# Editing a nanobody against an AraC/XylS-type protein

Our target is an HTH araC/xylS-type domain-containing protein from Paenibacillus, or possibly one domain of it: MREIQSKYGLQDLICWMDVIIQKWMEQTRKEMGEKKSNKLVEQVKHYVEMNYAEEISFEAIAKGLFVHPKYLSQLFKRVTGENFVSYVNGYRIQRAMELLQSGHYMVYEVSEMTGFRNATYFSQVFKMLTGKSPSEVG

And here is the nanobody we start from: EVKLVESGGGLVQPGGSLRLSCAASGSLSSLDSVGWYRQTPGKQRDLVADIDDDGTTNYGDSVKGRFTISRDNTKNTVYLQMNSLKPEDTAVYYCYGDINFTYDYWGQGTQVTVSS

Here is the predicted structure of the unmutated complex.
């Protein structure tokens, strides 16, 4: 009787340890995956912050991070709530607002300093995002 | 080159509905993402909704459950069905699309006003 209970007790303990270990391994995997995803998105944001005034290639960013561009794009949207292009334009326009408000630069200069290909496109994006034309600010 | 033209904006009472359309001059299937942003004067733009080339949809928190985005590639048109409209939905709504994750297209905007 006591020996039978001991054997069943030991097998039950081993099963419980296996269940606990499997749950612990799964949780650790999930936490590492979430940290990697957040790190990738922060690296994209940092790249934009350092390079917004230049031409930006999303494919080159993805290649440098060793991920497929479509995966990175969908991850960026999921984590940040906006498209990559929208994020870049928002950042560029925020910098453009600061430059225009300084009073030191013409509109076309600010457009070029913030990485826009042409002043017409810059003005359209600026008005869409701020509600005002660049000339109304600077 | 893709040209986007919005229609369907207007004045509507709170609780009402509107359907926005965005017609593309080129093939919608050439866009990686297409959708809608909105802006009130003096504020940052908000993502309202978008839909990717694989059909994945994304909605802003303030419109989720009330707005529905869809695309019809045979008509080259993206639709935004807006239900249960509130005064805070008042904005200029812009159709937006991108190609190659680095090149984008914008419509001219259509005004939506929710007011009694």
């Amino acid at each position: 009787m006591r020996e039978i209970q001991s054997k069943y007790g030991l097998q039950d303990l081993i099963c419980w340890m296996d269940v606990i270990i499997q749950k612990w391994m799964e949780q650790t995997r999930k936490e590492m995956g979430e940290k990697k995803s957040n790190k990738l998105v922060e690296q994209v944001k940092h790249y934009v912050e350092m390079n917004y005034a230049e031409e930006i290639s999303f494919e080159a960013i993805a290649k440098g991070l060793f991920v497929h561009p479509k995966y990175l794009s969908q991850l960026f949207k999921r984590v940040t709530g906006e498209n990559f292009v929208s994020y870049v334009n928002g950042y560029r326009i925020q910098r453009a607002m600061e430059l225009l408000q300084s009073g030191h630069y013409m509109v076309y200069e600010v457009s070029e300093m913030t990485g826009f290909r042409n002043a017409t496109y810059f003005s359209q994006v600026f008005k869409m995002l701020t509600g005002k034309s660049p000339s109304e600010v600077g | 080159e893709v040209k986007l033209v919005e229609s369907g904006g207007g004045l509507v009472q709170p609780g009402g509905s509107l359907r926005l359309s965005c017609a593309a001059s080129g093939s919608l299937s050439s866009l990686d993402s297409v959708g809608w942003y909105r802006q009130t004067p003096g504020k940052q733009r908000d993502l309202v909704a978008d839909i990717d080339d694989d059909g994945t949809t994304n909605y802003g928190d303030s419109v989720k459950g009330r707005f529905t985005i869809s695309r019809d590639n045979t008509k080259n048109t993206v639709y935004l069905q807006m239900n249960s409209l509130k005064p805070e939905d008042t904005a200029v709504y812009y159709c937006y699309g991108d190609i190659n994750f680095t090149y984008d297209y914008w419509g001219q905007g259509t005004q939506v006003t929710v007011s009694s």

Residues are numbered sequentially along each chain, with no antibody scheme. Every structure and outcome you will see is computed, and none is measured.

Let's look at the site, which is mostly helical. In the binder's CDR2 loop, D52 and D53 form salt bridges with the target's K77 and K70, respectively. In CDR3, F101 rests against target F58 and S73, while D104 lies against target V85 and hydrogen-bonds to Y121. From the framework, W106 meets target M128.

We compare each mutant with the parent sequence, meaning the best design up to that point.

## 1. D50Y+F101M

We begin with D50Y+F101M, which ranks lower than the parent sequence. Beforehand, D50 in CDR2 only grazes target K77, and F101 sets its ring against target F58 and S73. The mutant cannot be placed reliably on the target. Trading a rigid ring for flexible methionine may cost packing, but either edit could be responsible.

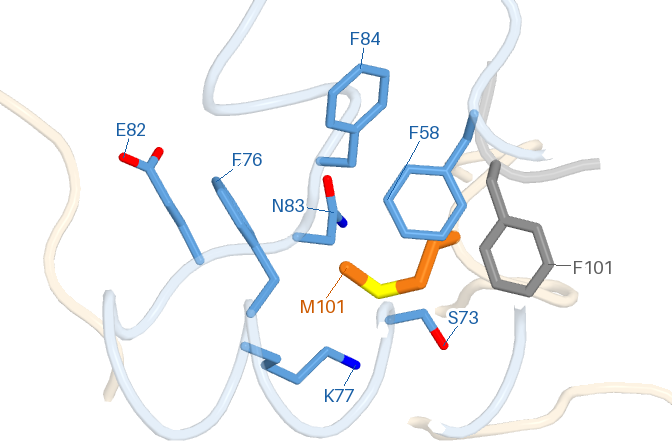
F101M near target F58, S73 and F84, with the old side chain in gray, the new one in orange and target residues in blue. These views use one predicted model apiece and draw its polar contacts as dashes; the description keeps to bonds found in a majority of the models.

## 2. D50N

D50N, on its own, also ranks lower. Asparagine keeps roughly the shape of aspartate but removes the negative charge near target K77. We have no dependable structure to inspect, so we can only infer that the attraction matters even where contact is light.

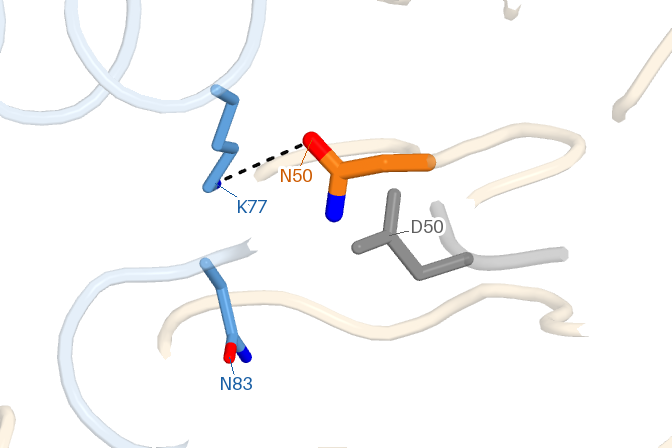
D50N beside target K77 and N83.

## 3. D104Y

Over in CDR3, D104Y lowers the ranking. The aspartate sits against target V85 and hydrogen-bonds to Y121. A bulky aromatic ring may fit that spot poorly, although the mutant's position is too uncertain to tell.

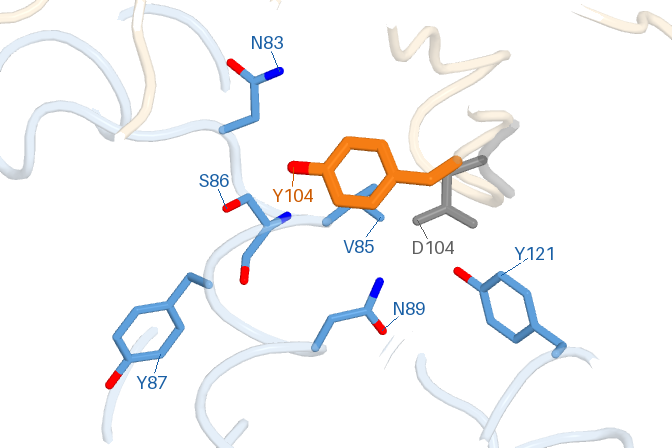
D104Y laid onto the earlier design's pose, among target V85, N89 and Y121.

## 4. D32Y+D104N

The pair D32Y+D104N ranks lower as well. D32, in CDR1, has no consistent partner on the target, whereas D104 engages target V85 and Y121. You might therefore suspect D104N, but with simultaneous edits and no trustworthy model of the complex, this mutant cannot settle it.

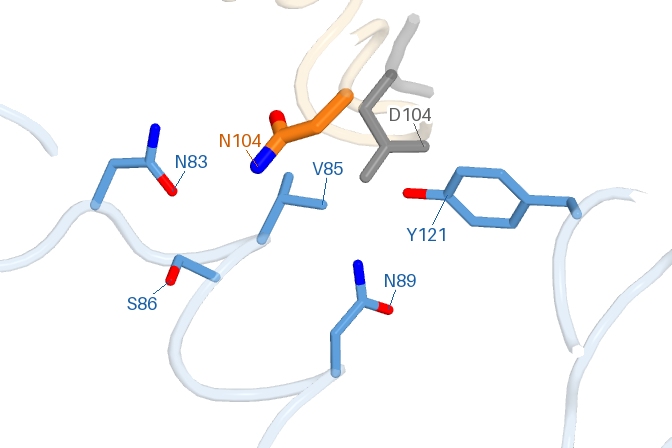
D104N near target V85, N89 and Y121.

## 5. D98L

With D98L, the ranking stays about level. This CDR3 aspartate only brushes target N83 and V85. Leucine settles against both, and binder F101 picks up contacts with target P69 and K70. So a hydrophobic side chain is tolerated here, yet the extra packing brings no clear benefit, and the edit is not kept.

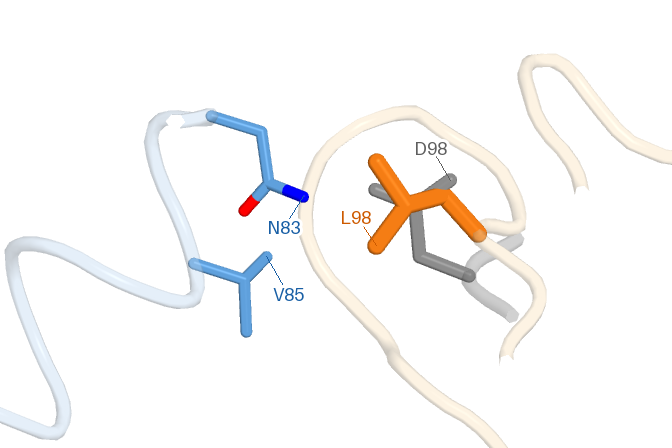
D98L beside target N83 and V85.

## 6. T102L

Next is T102L, and it ranks lower. The threonine, in CDR3, makes glancing contact with target V85, and with leucine there is no convincing arrangement of the complex. Perhaps this part of the loop suits a smaller or more polar side chain.

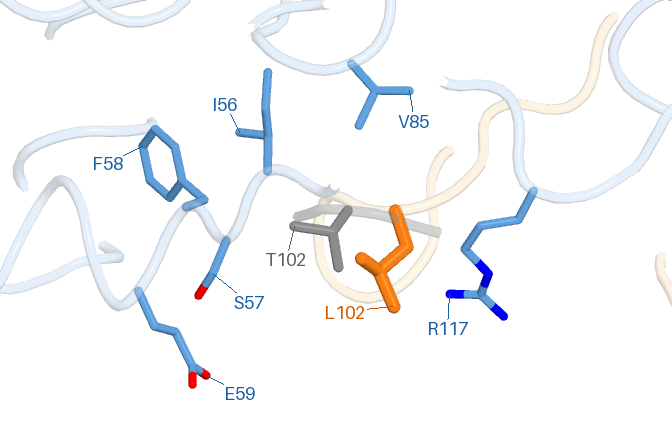
T102L with target F58, E59, V85 and R117 around it.

## 7. D53S+Y103F

D53S+Y103F falls below the parent sequence. The first edit removes the CDR2 charge that pairs with target K70. The second takes the hydroxyl off a CDR3 ring that skims target V85 and R117. Losing the salt bridge is a plausible cause, but the edits are not separated and the new contacts are unresolved.

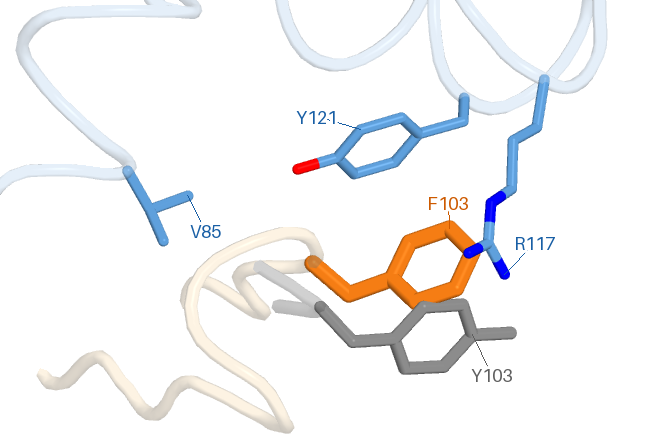
Y103F near target V85, R117 and Y121.

## 8. D104N

Now we see D104N alone, and it ranks lower, without any help from D32Y. An amide could in principle still hydrogen-bond to target Y121, but no reliable pose emerges. In this parent sequence, the carboxylate seems to suit the spot better than its neutral lookalike.

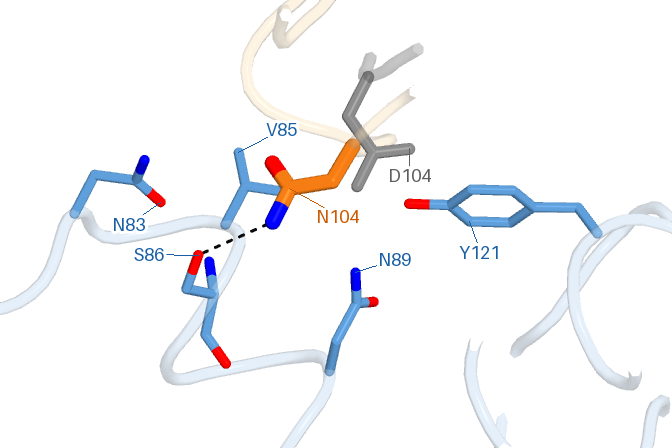
D104N among target V85, S86, N89 and Y121.

## 9. D104H

D104H likewise ranks lower. Histidine puts a mostly neutral ring where aspartate meets target V85 and Y121, and the binder's placement again becomes uncertain. Tyrosine, asparagine and histidine can all form hydrogen bonds, so that ability alone is apparently not enough. The starting design remains our parent sequence.

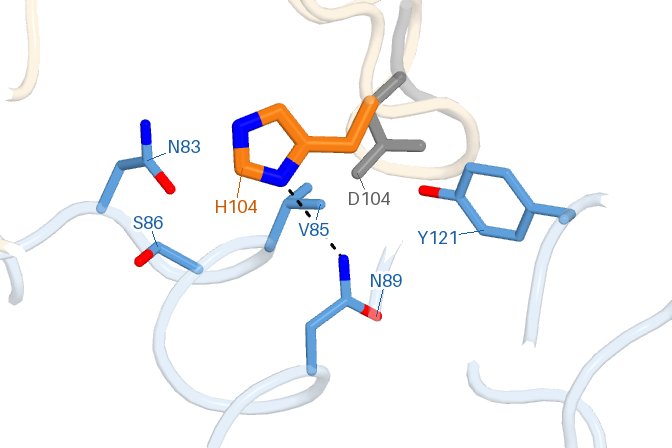
D104H beside target V85, N89 and Y121.

## 10. T56V+T102S

T56V+T102S ranks higher and becomes the parent sequence. In CDR2, T56 has no stable contact, while valine, similar in shape but nonpolar, just reaches target Q74. In CDR3, the smaller S102 keeps a light touch on target V85 and adds one on Y121.

Elsewhere, binder Y37 gains a hydrogen bond to target N83, and binder Y96 comes to lie against that same residue. The benefit may come from how the whole nanobody seats itself, and we cannot credit either edit alone.

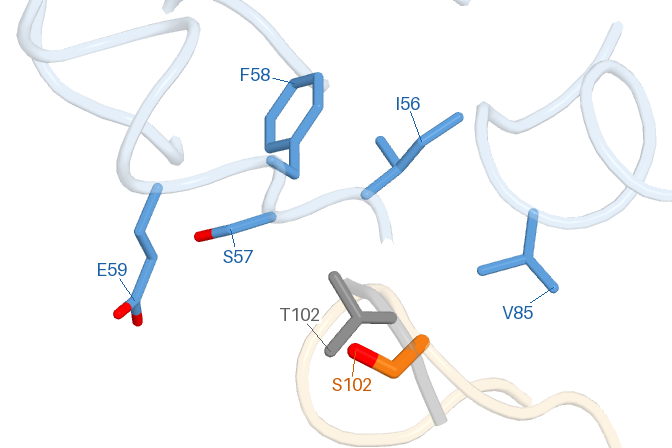
T102S near target F58, E59 and V85.

## 11. N58F

N58F ranks far higher, and we carry it forward. This is position 58 of the binder, in CDR2, distinct from the target's own F58. The asparagine hardly reaches target K77, but phenylalanine lies against both K77 and R78.

Why would a ring suit charged residues? Lysine and arginine have long hydrocarbon stems, and covering them probably helps. Framework L47 also gains contact with target K77 and E82, although binder D52 loses a hydrogen bond to target Q74.

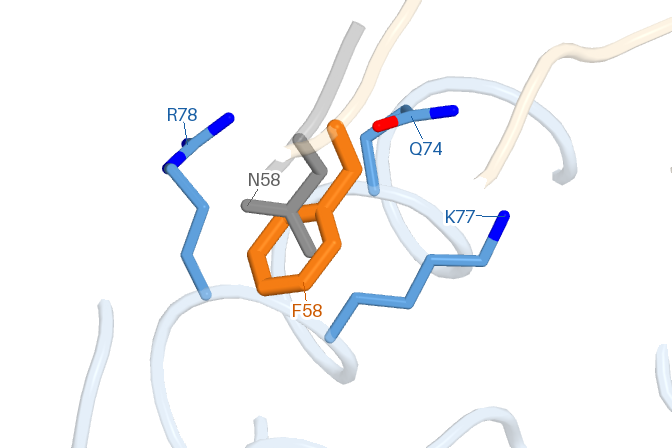
N58F alongside target Q74, K77 and R78.

## 12. D98E

D98E lifts the ranking and joins the parent sequence. By this stage, D98 hydrogen-bonds to target N83 and rests on V85. Glutamate, one carbon longer, keeps the V85 contact and gives up the hydrogen bond.

Meanwhile, binder D50 gains a hydrogen bond to target N83, binder R45 gains one to the backbone of target M128, and binder Y96 meets target S86. The improvement plausibly comes from this wider rearrangement.

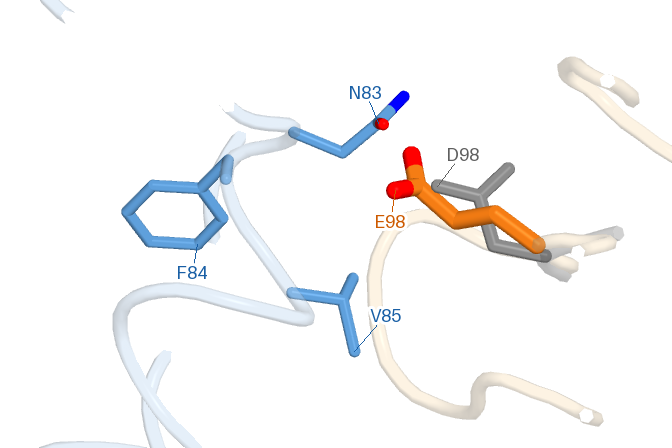
D98E beside target N83, F84 and V85.

## 13. D104M

D104M ranks about the same, so the parent sequence stays. Methionine loses the aspartate's side-chain hydrogen bonds to target N89 and Y121, keeps the backbone bond to Y121, and extends its packing from V85 to N83 and S86. Binder E98 replaces D50 in bonding to target N83, and binder Y96 loses contact with N83 and S86.

Gains and losses may simply cancel. Notice that, in this background at least, position 104 does not require a charge.

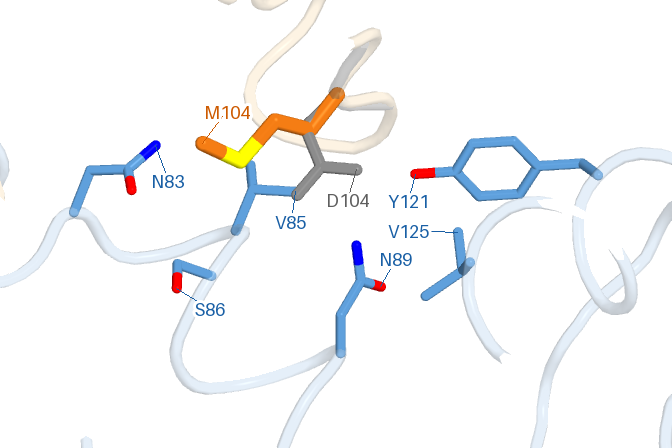
D104M among target N83, V85, S86, N89 and Y121.

## 14. D50E+F101W

For D50E+F101W, the ranking is lower. E50 preserves the salt bridge to target K77 but loses the hydrogen bond to N83. The larger W101 retains target F58 and S73, spreads onto E59, P69 and K70, and hydrogen-bonds to S73.

Other contacts shift too, with binder L47, Y96 and E98 letting go of target G81, S86 and V85, respectively. Those losses may outweigh the gains, though we cannot say which edit causes them. Neither is kept.

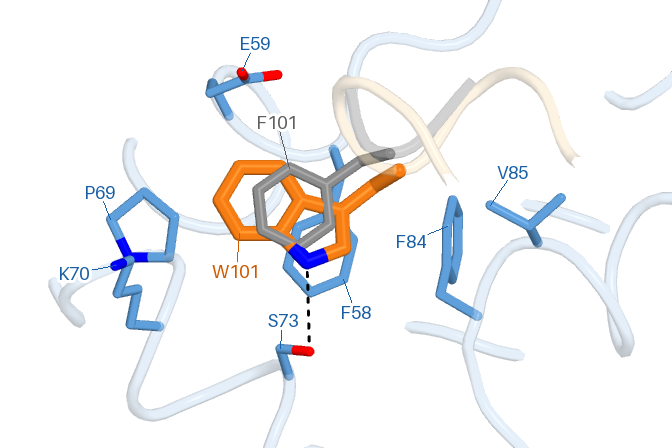
F101W against target F58, E59, P69, K70 and S73.

## 15. E98Y+D104V

E98Y+D104V ranks far lower and is set aside. Both acidic side chains lie against target V85, and D104 also hydrogen-bonds to target N89 and Y121. The mutant yields no credible docked structure. Removing both charges while adding a ring and a branched side chain may disturb this patch, but their separate effects are unknown.

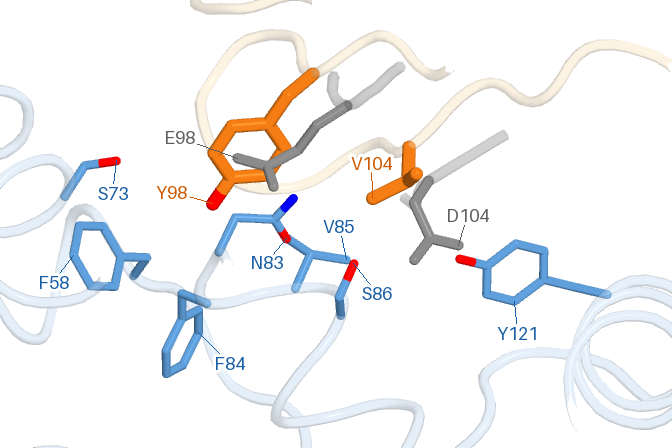
E98Y+D104V near target N83, V85, S86 and Y121.

## 16. F58I

F58I in the binder drops far below the parent sequence. Yet isoleucine still contacts target K77 and R78, and adds Q74. Binder Y96 loses target S86, while binder Y37, L47 and F101 gain contacts. These changes do not explain so large a fall. Since phenylalanine outranks both asparagine and isoleucine, its broad, flat ring may be what counts.

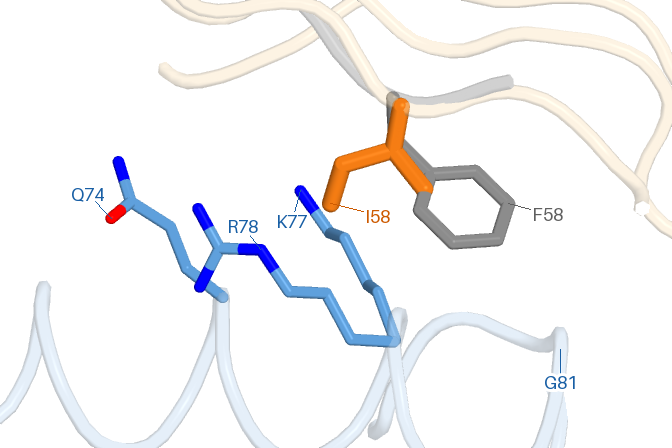
Binder F58I beside target Q74, K77, R78 and G81.

## What this target wants from a binder

The best design carries T56V+N58F+D98E+T102S and ranks far higher than the start, with a confidently predicted interface.

Here is its sequence: EVKLVESGGGLVQPGGSLRLSCAASGSLSSLDSVGWYRQTPGKQRDLVADIDDDGVTFYGDSVKGRFTISRDNTKNTVYLQMNSLKPEDTAVYYCYGEINFSYDYWGQGTQVTVSS

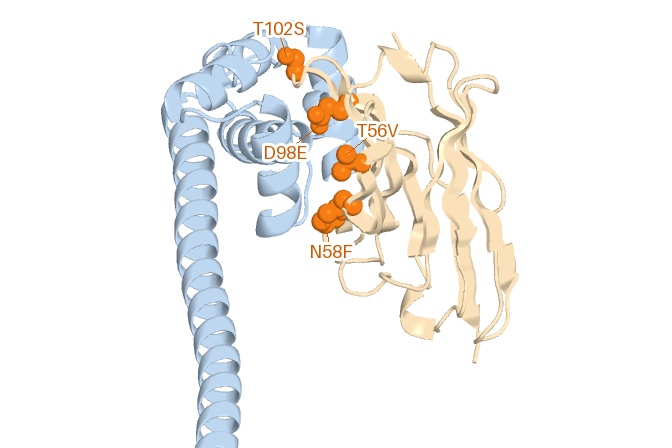
The whole final complex, with the target in pale blue, the binder in pale orange and side chains that differ from the start as orange spheres.

So what do the predictions favor? Along the target helix from K70 to R78, they favor acidic residues beside an aromatic ring. Binder D53 and D54 pair with target K70, and binder D50 links K77 and N83. Phenylalanine at binder position 58, covering target K77 and R78, is the best-supported choice.

Around target N83 to S86, they favor hydrogen bonds mixed with packing, supplied by binder S33, Y37, Y96 and a glutamate at 98. Aspartate at 104 connects target V85, N89 and Y121, with methionine a comparable option in the final background. Binder F101 covers target F58 and S73, while V56 and S102 are supported only as a pair. The framework takes part as well, with L47 against target K77, G81 and E82, and R45, Y94 and W106 around target M128.

The predictions argue against asparagine at binder position 50, isoleucine at 58, leucine at 102, and tyrosine, asparagine or histidine at 104, each in the background where it appears. They also disfavor E98Y+D104V, D53S+Y103F and both paired replacements of D50 and F101. And avoid choosing an edit just because it touches more of the target, since added contacts here do not reliably bring a higher predicted ranking.